# Antibody substitutions against a bacterial DUF2249 domain-containing protein

The target, a DUF2249 domain-containing protein: MTTTSTKTTVDVRTIAPRDRHPLIFGTFSSLAQDEALLLINDHDPKPLYYQFQAEHGGEFSWEYLEEGPDVWRVRIGRVAACCS

The starting antibody Fv: VH: DVQLQESGPSLVKPSQTLSLTCSVTGDFNDDNLFSWIRKFPGNRLEYMGYVLYSGSSSYNPSLKSRISITRDTSKNQYYLDLNSVTTEDTATYYCANLGFGYWGQGTLVTVSA VL: DIVLTQSPATLSVTPGNSVSLSCRASQSIKRDLHWYQQKSHESPRLLIKYASTLASGIPSRFSGSGSGTDFTLSINSVETEDFGMYFCQQDVSEPTTFGGGTKLEIK

A model of the two together, with the target as the first chain:
Amino acid sequence: MTTTSTKTTVDVRTIAPRDRHPLIFGTFSSLAQDEALLLINDHDPKPLYYQFQAEHGGEFSWEYLEEGPDVWRVRIGRVAACCS
Amino acid sequence: DVQLQESGPSLVKPSQTLSLTCSVTGDFNDDNLFSWIRKFPGNRLEYMGYVLYSGSSSYNPSLKSRISITRDTSKNQYYLDLNSVTTEDTATYYCANLGFGYWGQGTLVTVSA
Amino acid sequence: DIVLTQSPATLSVTPGNSVSLSCRASQSIKRDLHWYQQKSHESPRLLIKYASTLASGIPSRFSGSGSGTDFTLSINSVETEDFGMYFCQQDVSEPTTFGGGTKLEIK
């Protein structure tokens, strides 16, 4: 979706691994519908993606903007859950 | 650095539950995907599933409702329970963190009457 | 499930020669393809991640290429320590799947 605007950037590369997910989810919780955060990470954040699927399935968007090898950028947006 | 070590029984009878423990040394946090993989005789590898640090799990559909993967963050351990085993569940079982390429040494589990 | 087909099943080579191992996916997995080596009595060791990125500590004689459905692991000038099983693995779609393996053995 090209209408989701990036509200903030979250660069976790200098943050201890145990603190990364709480920061990211805290930031995500502060987003309004159709707002997004830009995550900058030092590896493919697959565990984060799976956690979003488990906890916010259908309520988030996930778009890789850069796919390594050293820098990974993902735009994570808040979207309304679609009716099934 | 992360080190993984499987432990549990080497012999299980058919219809029983296979229970294994993976002990993790080093980082035990949200940035890791705690997985179980098994290697059958004949060298076929099967991904069994994972548990997240948060406690959410996902399993290979081939194992349906027979599998449970859980963790205990206070002990830096995660666990595999595989119910109603048959001789076809004989395999070497690995705990692994595939995103970082870390594997335990593996433990052979034989299912036999 | 995404099926990964590895060929050949067995590859015999004299040390010093170069080889290529094939992995083909049943549908596009982009570049989300990883290669593992497993020697006798050892755990799998990650060699290549994301089709072409060499994992830490892996000798430069190993290389990977490909995208979409066709992937290749190349070993330039095979050494005696390289004999064993090689597996490819995809992680684009759950469940994660592995190829059936290629056994690299001495000719």

The antibody initially sat across target R18, R20 and H21, the loop residues H43 and D44, and a helix bearing K46, Y50 and Q51. VH covered the arginines and histidines, VL met D44, K46 and W72, and both chains touched target Y50.

Every structure here was modelled, and each gain, loss or lack of effect was calculated rather than measured. Residues are numbered sequentially along each chain, not by an antibody scheme.

## VH D30L and VH Y50D

The first variant changed D to L at position 30 and Y to D at position 50 of VH, and was a far poorer predicted binder. D30 had packed on target H21 and hydrogen-bonded to it through the backbone, while VH Y50 lay against target Y50. The variant could not be placed reliably, leaving the blame unassigned.

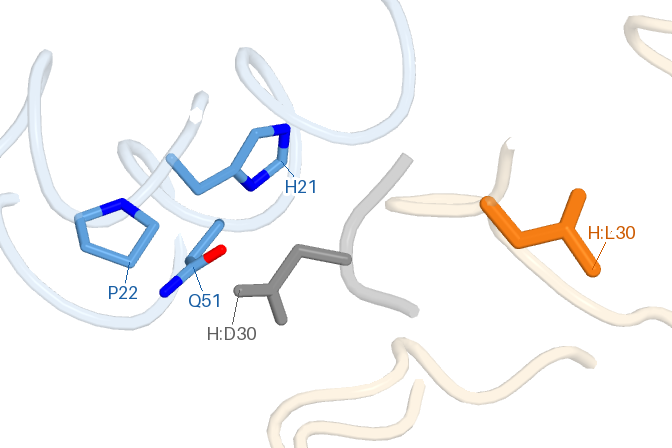
VH D30L overlaid on the earlier pose near target H21, P22 and Q51, with the old side chain gray, the new orange and the target blue. These views use one predicted model apiece and draw its polar contacts as dashes; only those that persist from model to model count as bonds in the text.

## VH N29D

Changing N to D at position 29 of VH was expected to hurt. This CDR-H1 residue moved from target R18 to P17, and VL D91 gained a hydrogen bond to target Y50. The new carboxylate formed no salt bridge with R18, but the contacts did not clearly explain the loss.

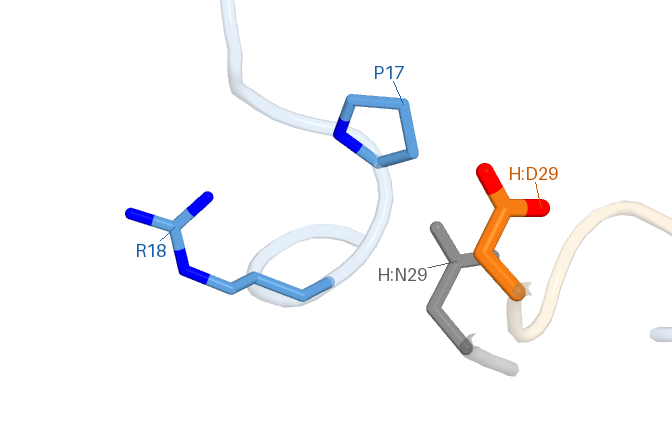
VH N29D with target P17 and R18.

## VH D30H and VH D31Y

Predicted binding was sharply reduced by D to H at position 30 and D to Y at position 31 of VH. D31 had made a salt bridge with target R20 and a hydrogen bond to H43. No dependable pose emerged, but removing both acids beside an arginine-rich patch plausibly spoiled the charge match.

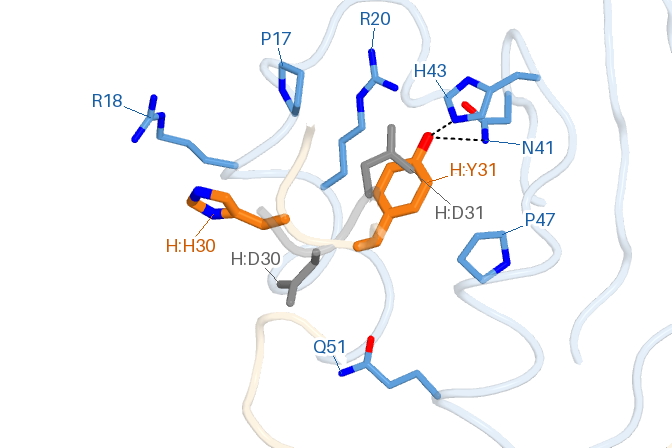
VH D30H and D31Y near target R18, R20 and H43.

## VH L33M and VL D32R

With L to M at position 33 of VH and D to R at position 32 of VL, predicted binding was essentially unchanged. M33 kept the packing on target Y50 and added P47. R32 traded a salt bridge with target K46 for bridges with D44 and E67, and packed and hydrogen-bonded against Y64, though its positive charge sat near K46.

Meanwhile, target R20 switched from VH D31 to D30, VH packing on R18 and H21 was lost, and VL D91 lay near the like-charged target D44. Gains and losses may have cancelled, and neither substitution was kept.

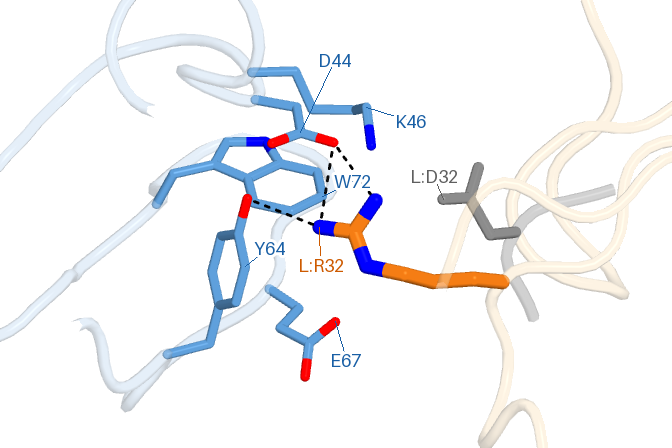
VL D32R with target D44, K46, Y64 and E67.

## VH D31N and VL D91G

Together, D to N at position 31 of VH and D to G at position 91 of VL were predicted to destabilize the complex severely. The aspartates had paired with target R20 and K46, respectively. The resulting pose was uncertain, but neither replacement could form a salt bridge.

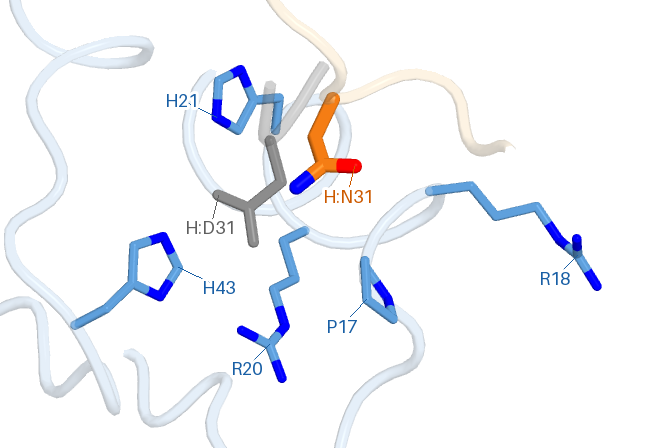
VH D31N overlaid on the earlier pose near target R20 and H43.

## VH L52M

On its own, L to M at position 52 of VH was predicted to be very harmful. This CDR-H2 leucine had rested on target Y50 and Q51, and the variant found no convincing pose. Methionine is also hydrophobic, so leucine's branched shape may have mattered.

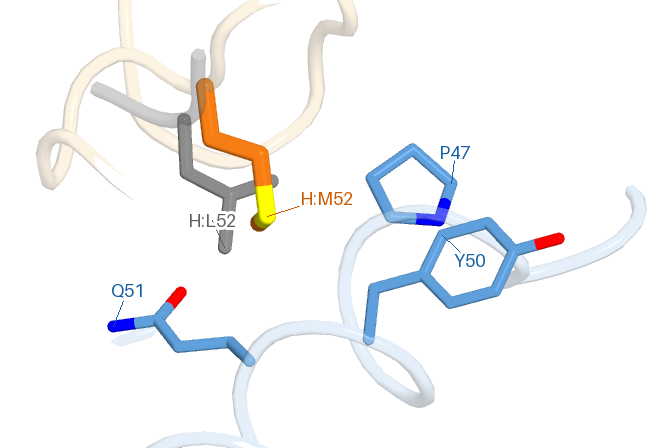
VH L52M with target P47, Y50 and Q51.

## VH N29Q

The substitution N to Q at position 29 of VH gave a much poorer predicted binder. Glutamine kept the amide and added only a methylene, yet the model could not settle on a pose. The original packing on target R18 did not account for such sensitivity.

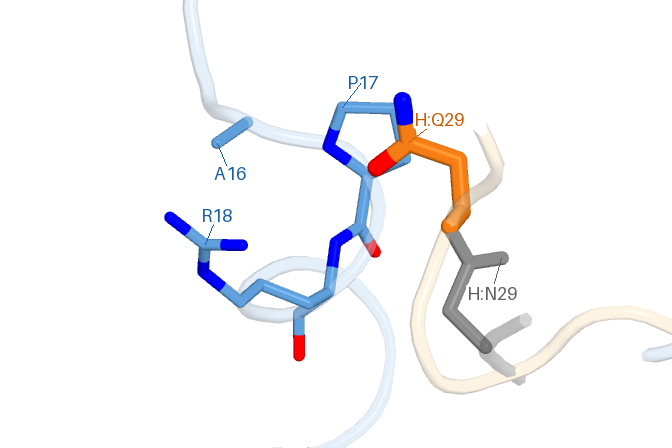
VH N29Q overlaid on the earlier pose near target P17 and R18.

## VH N29V and VL V92D

Combining N to V at position 29 of VH with V to D at position 92 of VL was expected to hurt badly. V92 had only grazed target K46. An acid there might have paired with the lysine, but without a trustworthy pose, its effect could not be separated from the loss of N29.

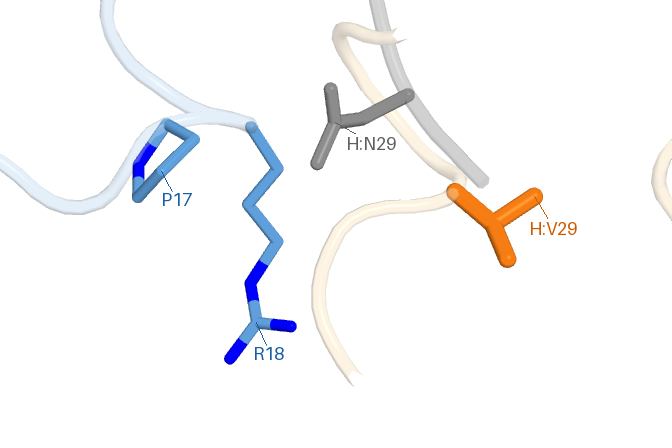
VH N29V overlaid on the earlier pose near target P17 and R18.

## VH D31F

Predicted binding fell steeply with D to F at position 31 of VH, which left the pose unresolved. Phenylalanine could supply neither the salt bridge to target R20 nor the side-chain hydrogen bond to H43. This single substitution suggested that the acid mattered, as did both earlier pairs that removed it, though less directly.

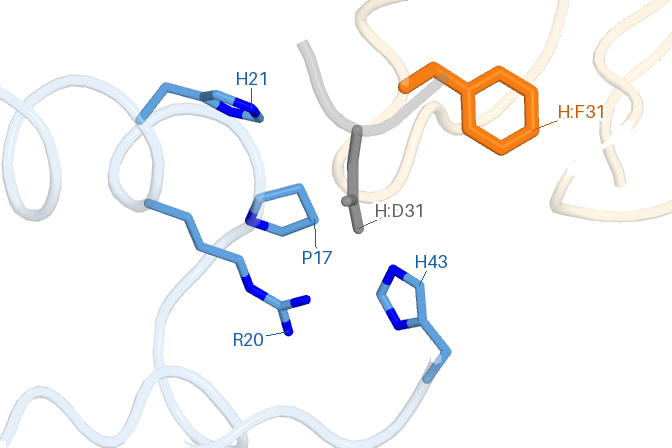
VH D31F with target R20, H21 and H43.

## VH L33Y

Changing L to Y at position 33 of VH was predicted to be harmless but no advance. Like methionine, tyrosine packed on target P47 as well as Y50. VL D91 gained packing on K46, while VH N29 lost R18. The position apparently had room for a ring, but leucine was retained.

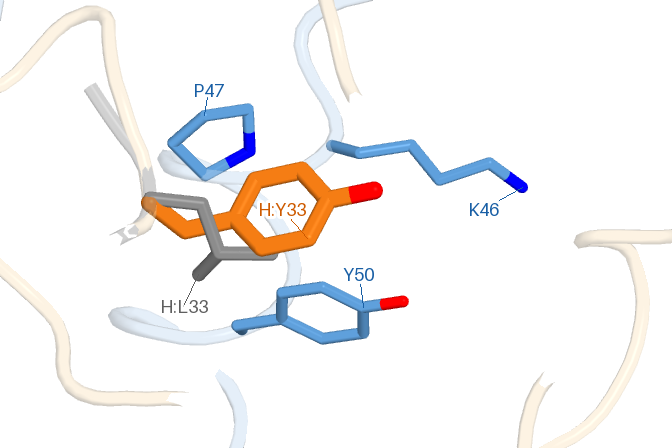
VH L33Y with target K46, P47 and Y50.

## VH L52N

The variant with L to N at position 52 of VH was a far poorer predicted binder. It had no credible pose to replace leucine's packing on target Y50 and Q51. Asparagine is similarly branched but polar, so alongside methionine it suggested a need for both shape and hydrophobicity.

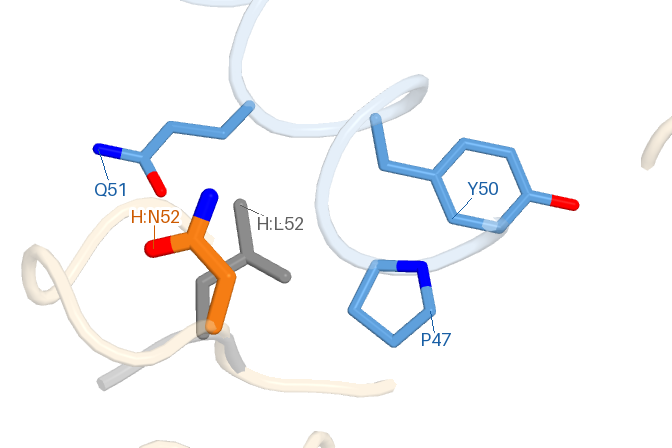
VH L52N overlaid on the earlier pose near target Y50 and Q51.

## VH S56V

Predicted binding held about level after S to V at position 56 of VH. Serine had scarcely reached target A54, whereas valine packed against it, and VH L52 picked up P47. Possibly offsetting this, VH N29 left R18, and the hydrogen bonds from VH D31 to H43 and VL Y50 to D44 disappeared. Valine was not kept.

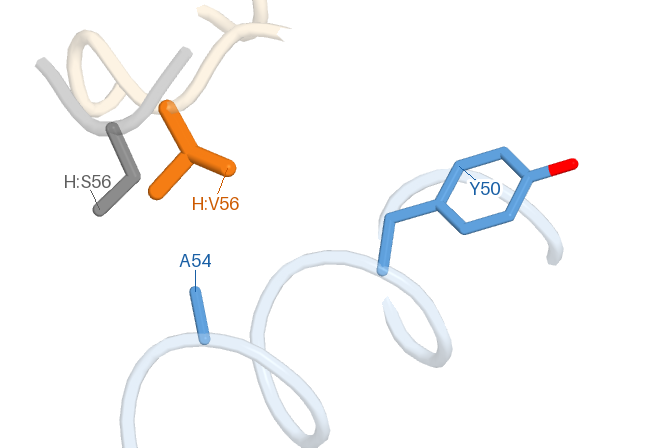
VH S56V with target Y50 and A54.

## VH N29F and VL D91N

Pairing N to F at position 29 of VH with D to N at position 91 of VL was predicted to be strongly destabilizing. A bulky ring replaced the amide beside target R18, and the charge facing K46 was removed. The variant's placement was unreliable, and either change could have been responsible.

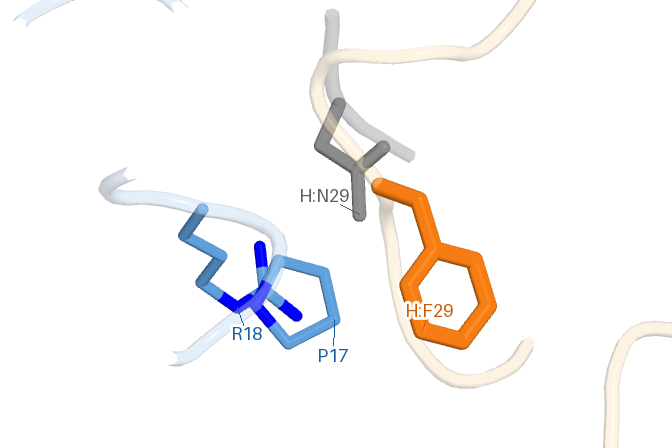
VH N29F with target P17 and R18.

## VH Y50T and VL Y50D

Substituting Y to T at position 50 of VH and Y to D at position 50 of VL greatly reduced predicted binding. The VH ring had packed on target Y50, while the VL ring had packed on D44 and W72 and hydrogen-bonded to D44. No firm pose remained, perhaps because aromatic surface was lost and an acid was introduced beside D44.

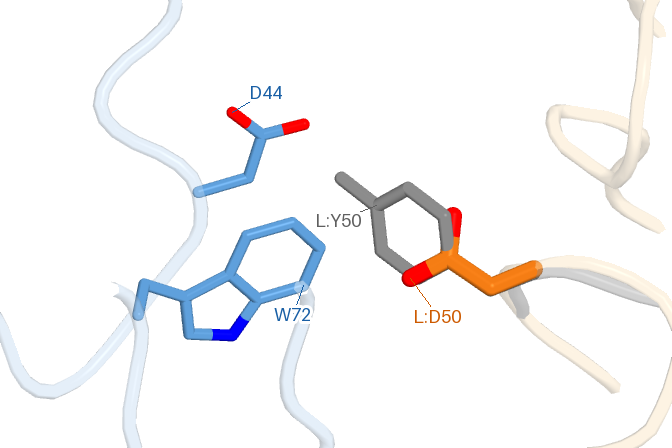
VL Y50D overlaid on the earlier pose near target D44 and W72.

## VH S56N

Changing S to N at position 56 of VH produced a better predicted binder, which became the best design so far. Asparagine packed on target A54 and hydrogen-bonded to E55 on the same helix. VH L52 gained P47, N29 lost R18, and D31 exchanged its hydrogen bond to H43 for packing. Valine had reached A54 without benefit, so the bond to E55 was the likely difference.

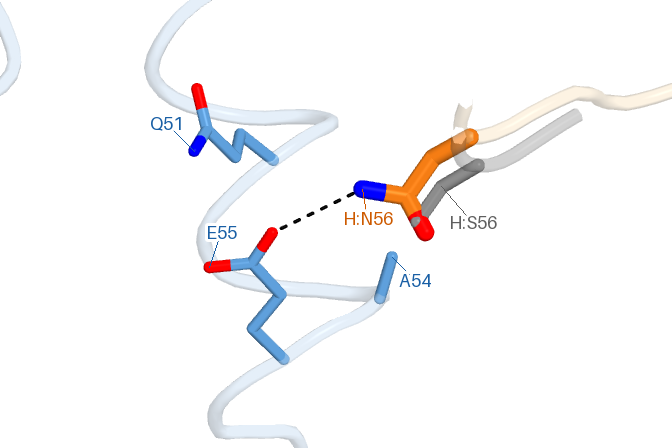
VH S56N with target Q51, A54 and E55.

## VH D30N and VH L33T

Added to the N56 design, D to N at position 30 and L to T at position 33 of VH were expected to hurt considerably. N30 preserved the contacts with target H21, but the smaller T33 only brushed P47 and Y50, and VL D32 lay near the like-charged target D44. Weaker packing was a plausible cause, although losing the charge at position 30 could also have contributed.

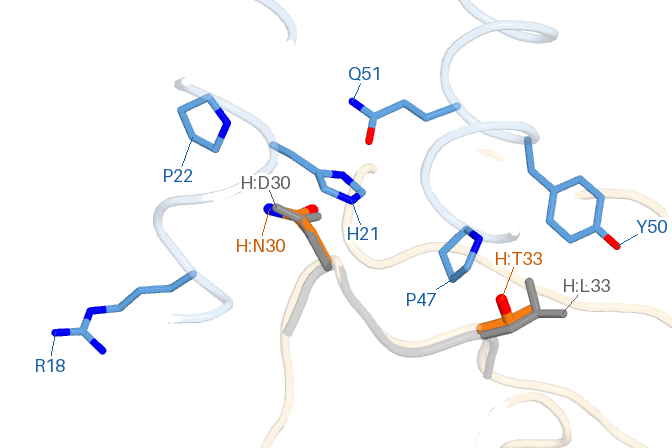
VH D30N and L33T with target H21, P47 and Y50.

## VH N56L

Next, N to L at position 56 of VH was predicted to be very harmful. Leucine still packed on target A54 but could not hydrogen-bond to E55, and VH L52 lost target Y50. Since serine and valine had been tolerated without that bond, leucine's bulk may also have disturbed the neighbouring packing. N56 stayed.

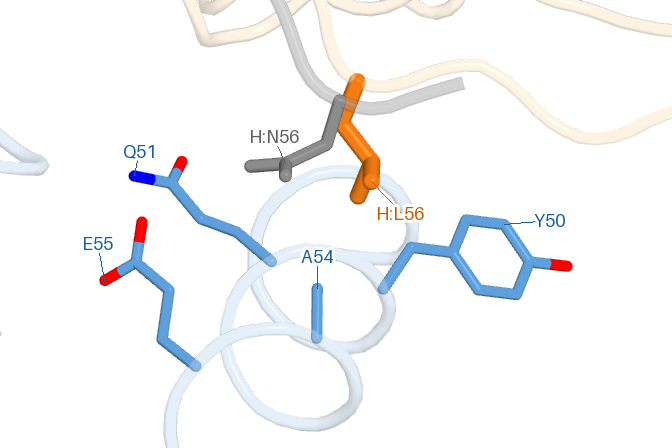
VH N56L with target Y50, A54 and E55.

## VL D32R and VL E94Q

Predicted binding improved when the N56 design received D to R at position 32 and E to Q at position 94 of VL, and both were carried forward. R32 again gave up the pairing with target K46, bridged D44 and E67, and packed on Y64. Q94 kept its packing on target Y50 and added a hydrogen bond to it.

These gains apparently outweighed the like charges of R32 near K46 and VL D91 near D44. Neither substitution was tested alone, and R32 had earlier been part of a neutral pair, so the credit remained shared.

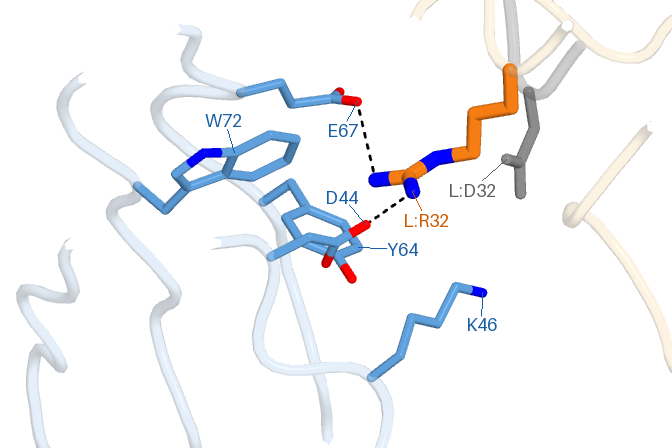
VL D32R with target D44, K46, Y64 and E67.

## The final design and what the target wants

The best design overall: VH: DVQLQESGPSLVKPSQTLSLTCSVTGDFNDDNLFSWIRKFPGNRLEYMGYVLYSGNSSYNPSLKSRISITRDTSKNQYYLDLNSVTTEDTATYYCANLGFGYWGQGTLVTVSA VL: DIVLTQSPATLSVTPGNSVSLSCRASQSIKRRLHWYQQKSHESPRLLIKYASTLASGIPSRFSGSGSGTDFTLSINSVETEDFGMYFCQQDVSQPTTFGGGTKLEIK

With VH S56N, VL D32R and VL E94Q, it was a far better predicted binder than the start, although its modelled interface was only moderately certain.

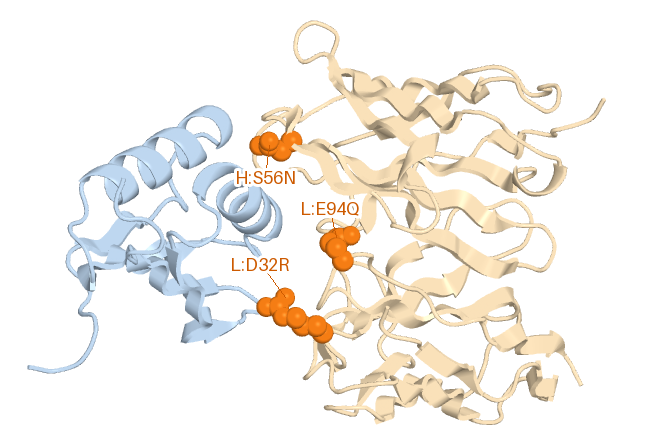
The final complex, with the target pale blue, the antibody pale orange and the substituted side chains as orange spheres.

The predictions favored an acid at VH 31 facing target R20, with N29 and D30 left in place near P17 and H21. Along the helix, they favored leucine at VH 52 against P47, Y50 and Q51, a sizeable hydrophobic or aromatic residue at VH 33, and asparagine at VH 56 reaching E55.

In VL, they favored R32 toward target D44 and E67 together with Q94 at target Y50, and the unchanged VL K30 also paired with E67. VL D91 at K46 and both antibody Y50 rings seemed worth keeping, though they were only changed in pairs. VH F100 packed on H43 but went untested.

The predictions argued against removing the CDR-H1 acids, making even conservative changes at VH 29 or 52, or putting leucine at VH 56. Extra packing alone brought no predicted gain, whereas both improvements added polar contacts with the target.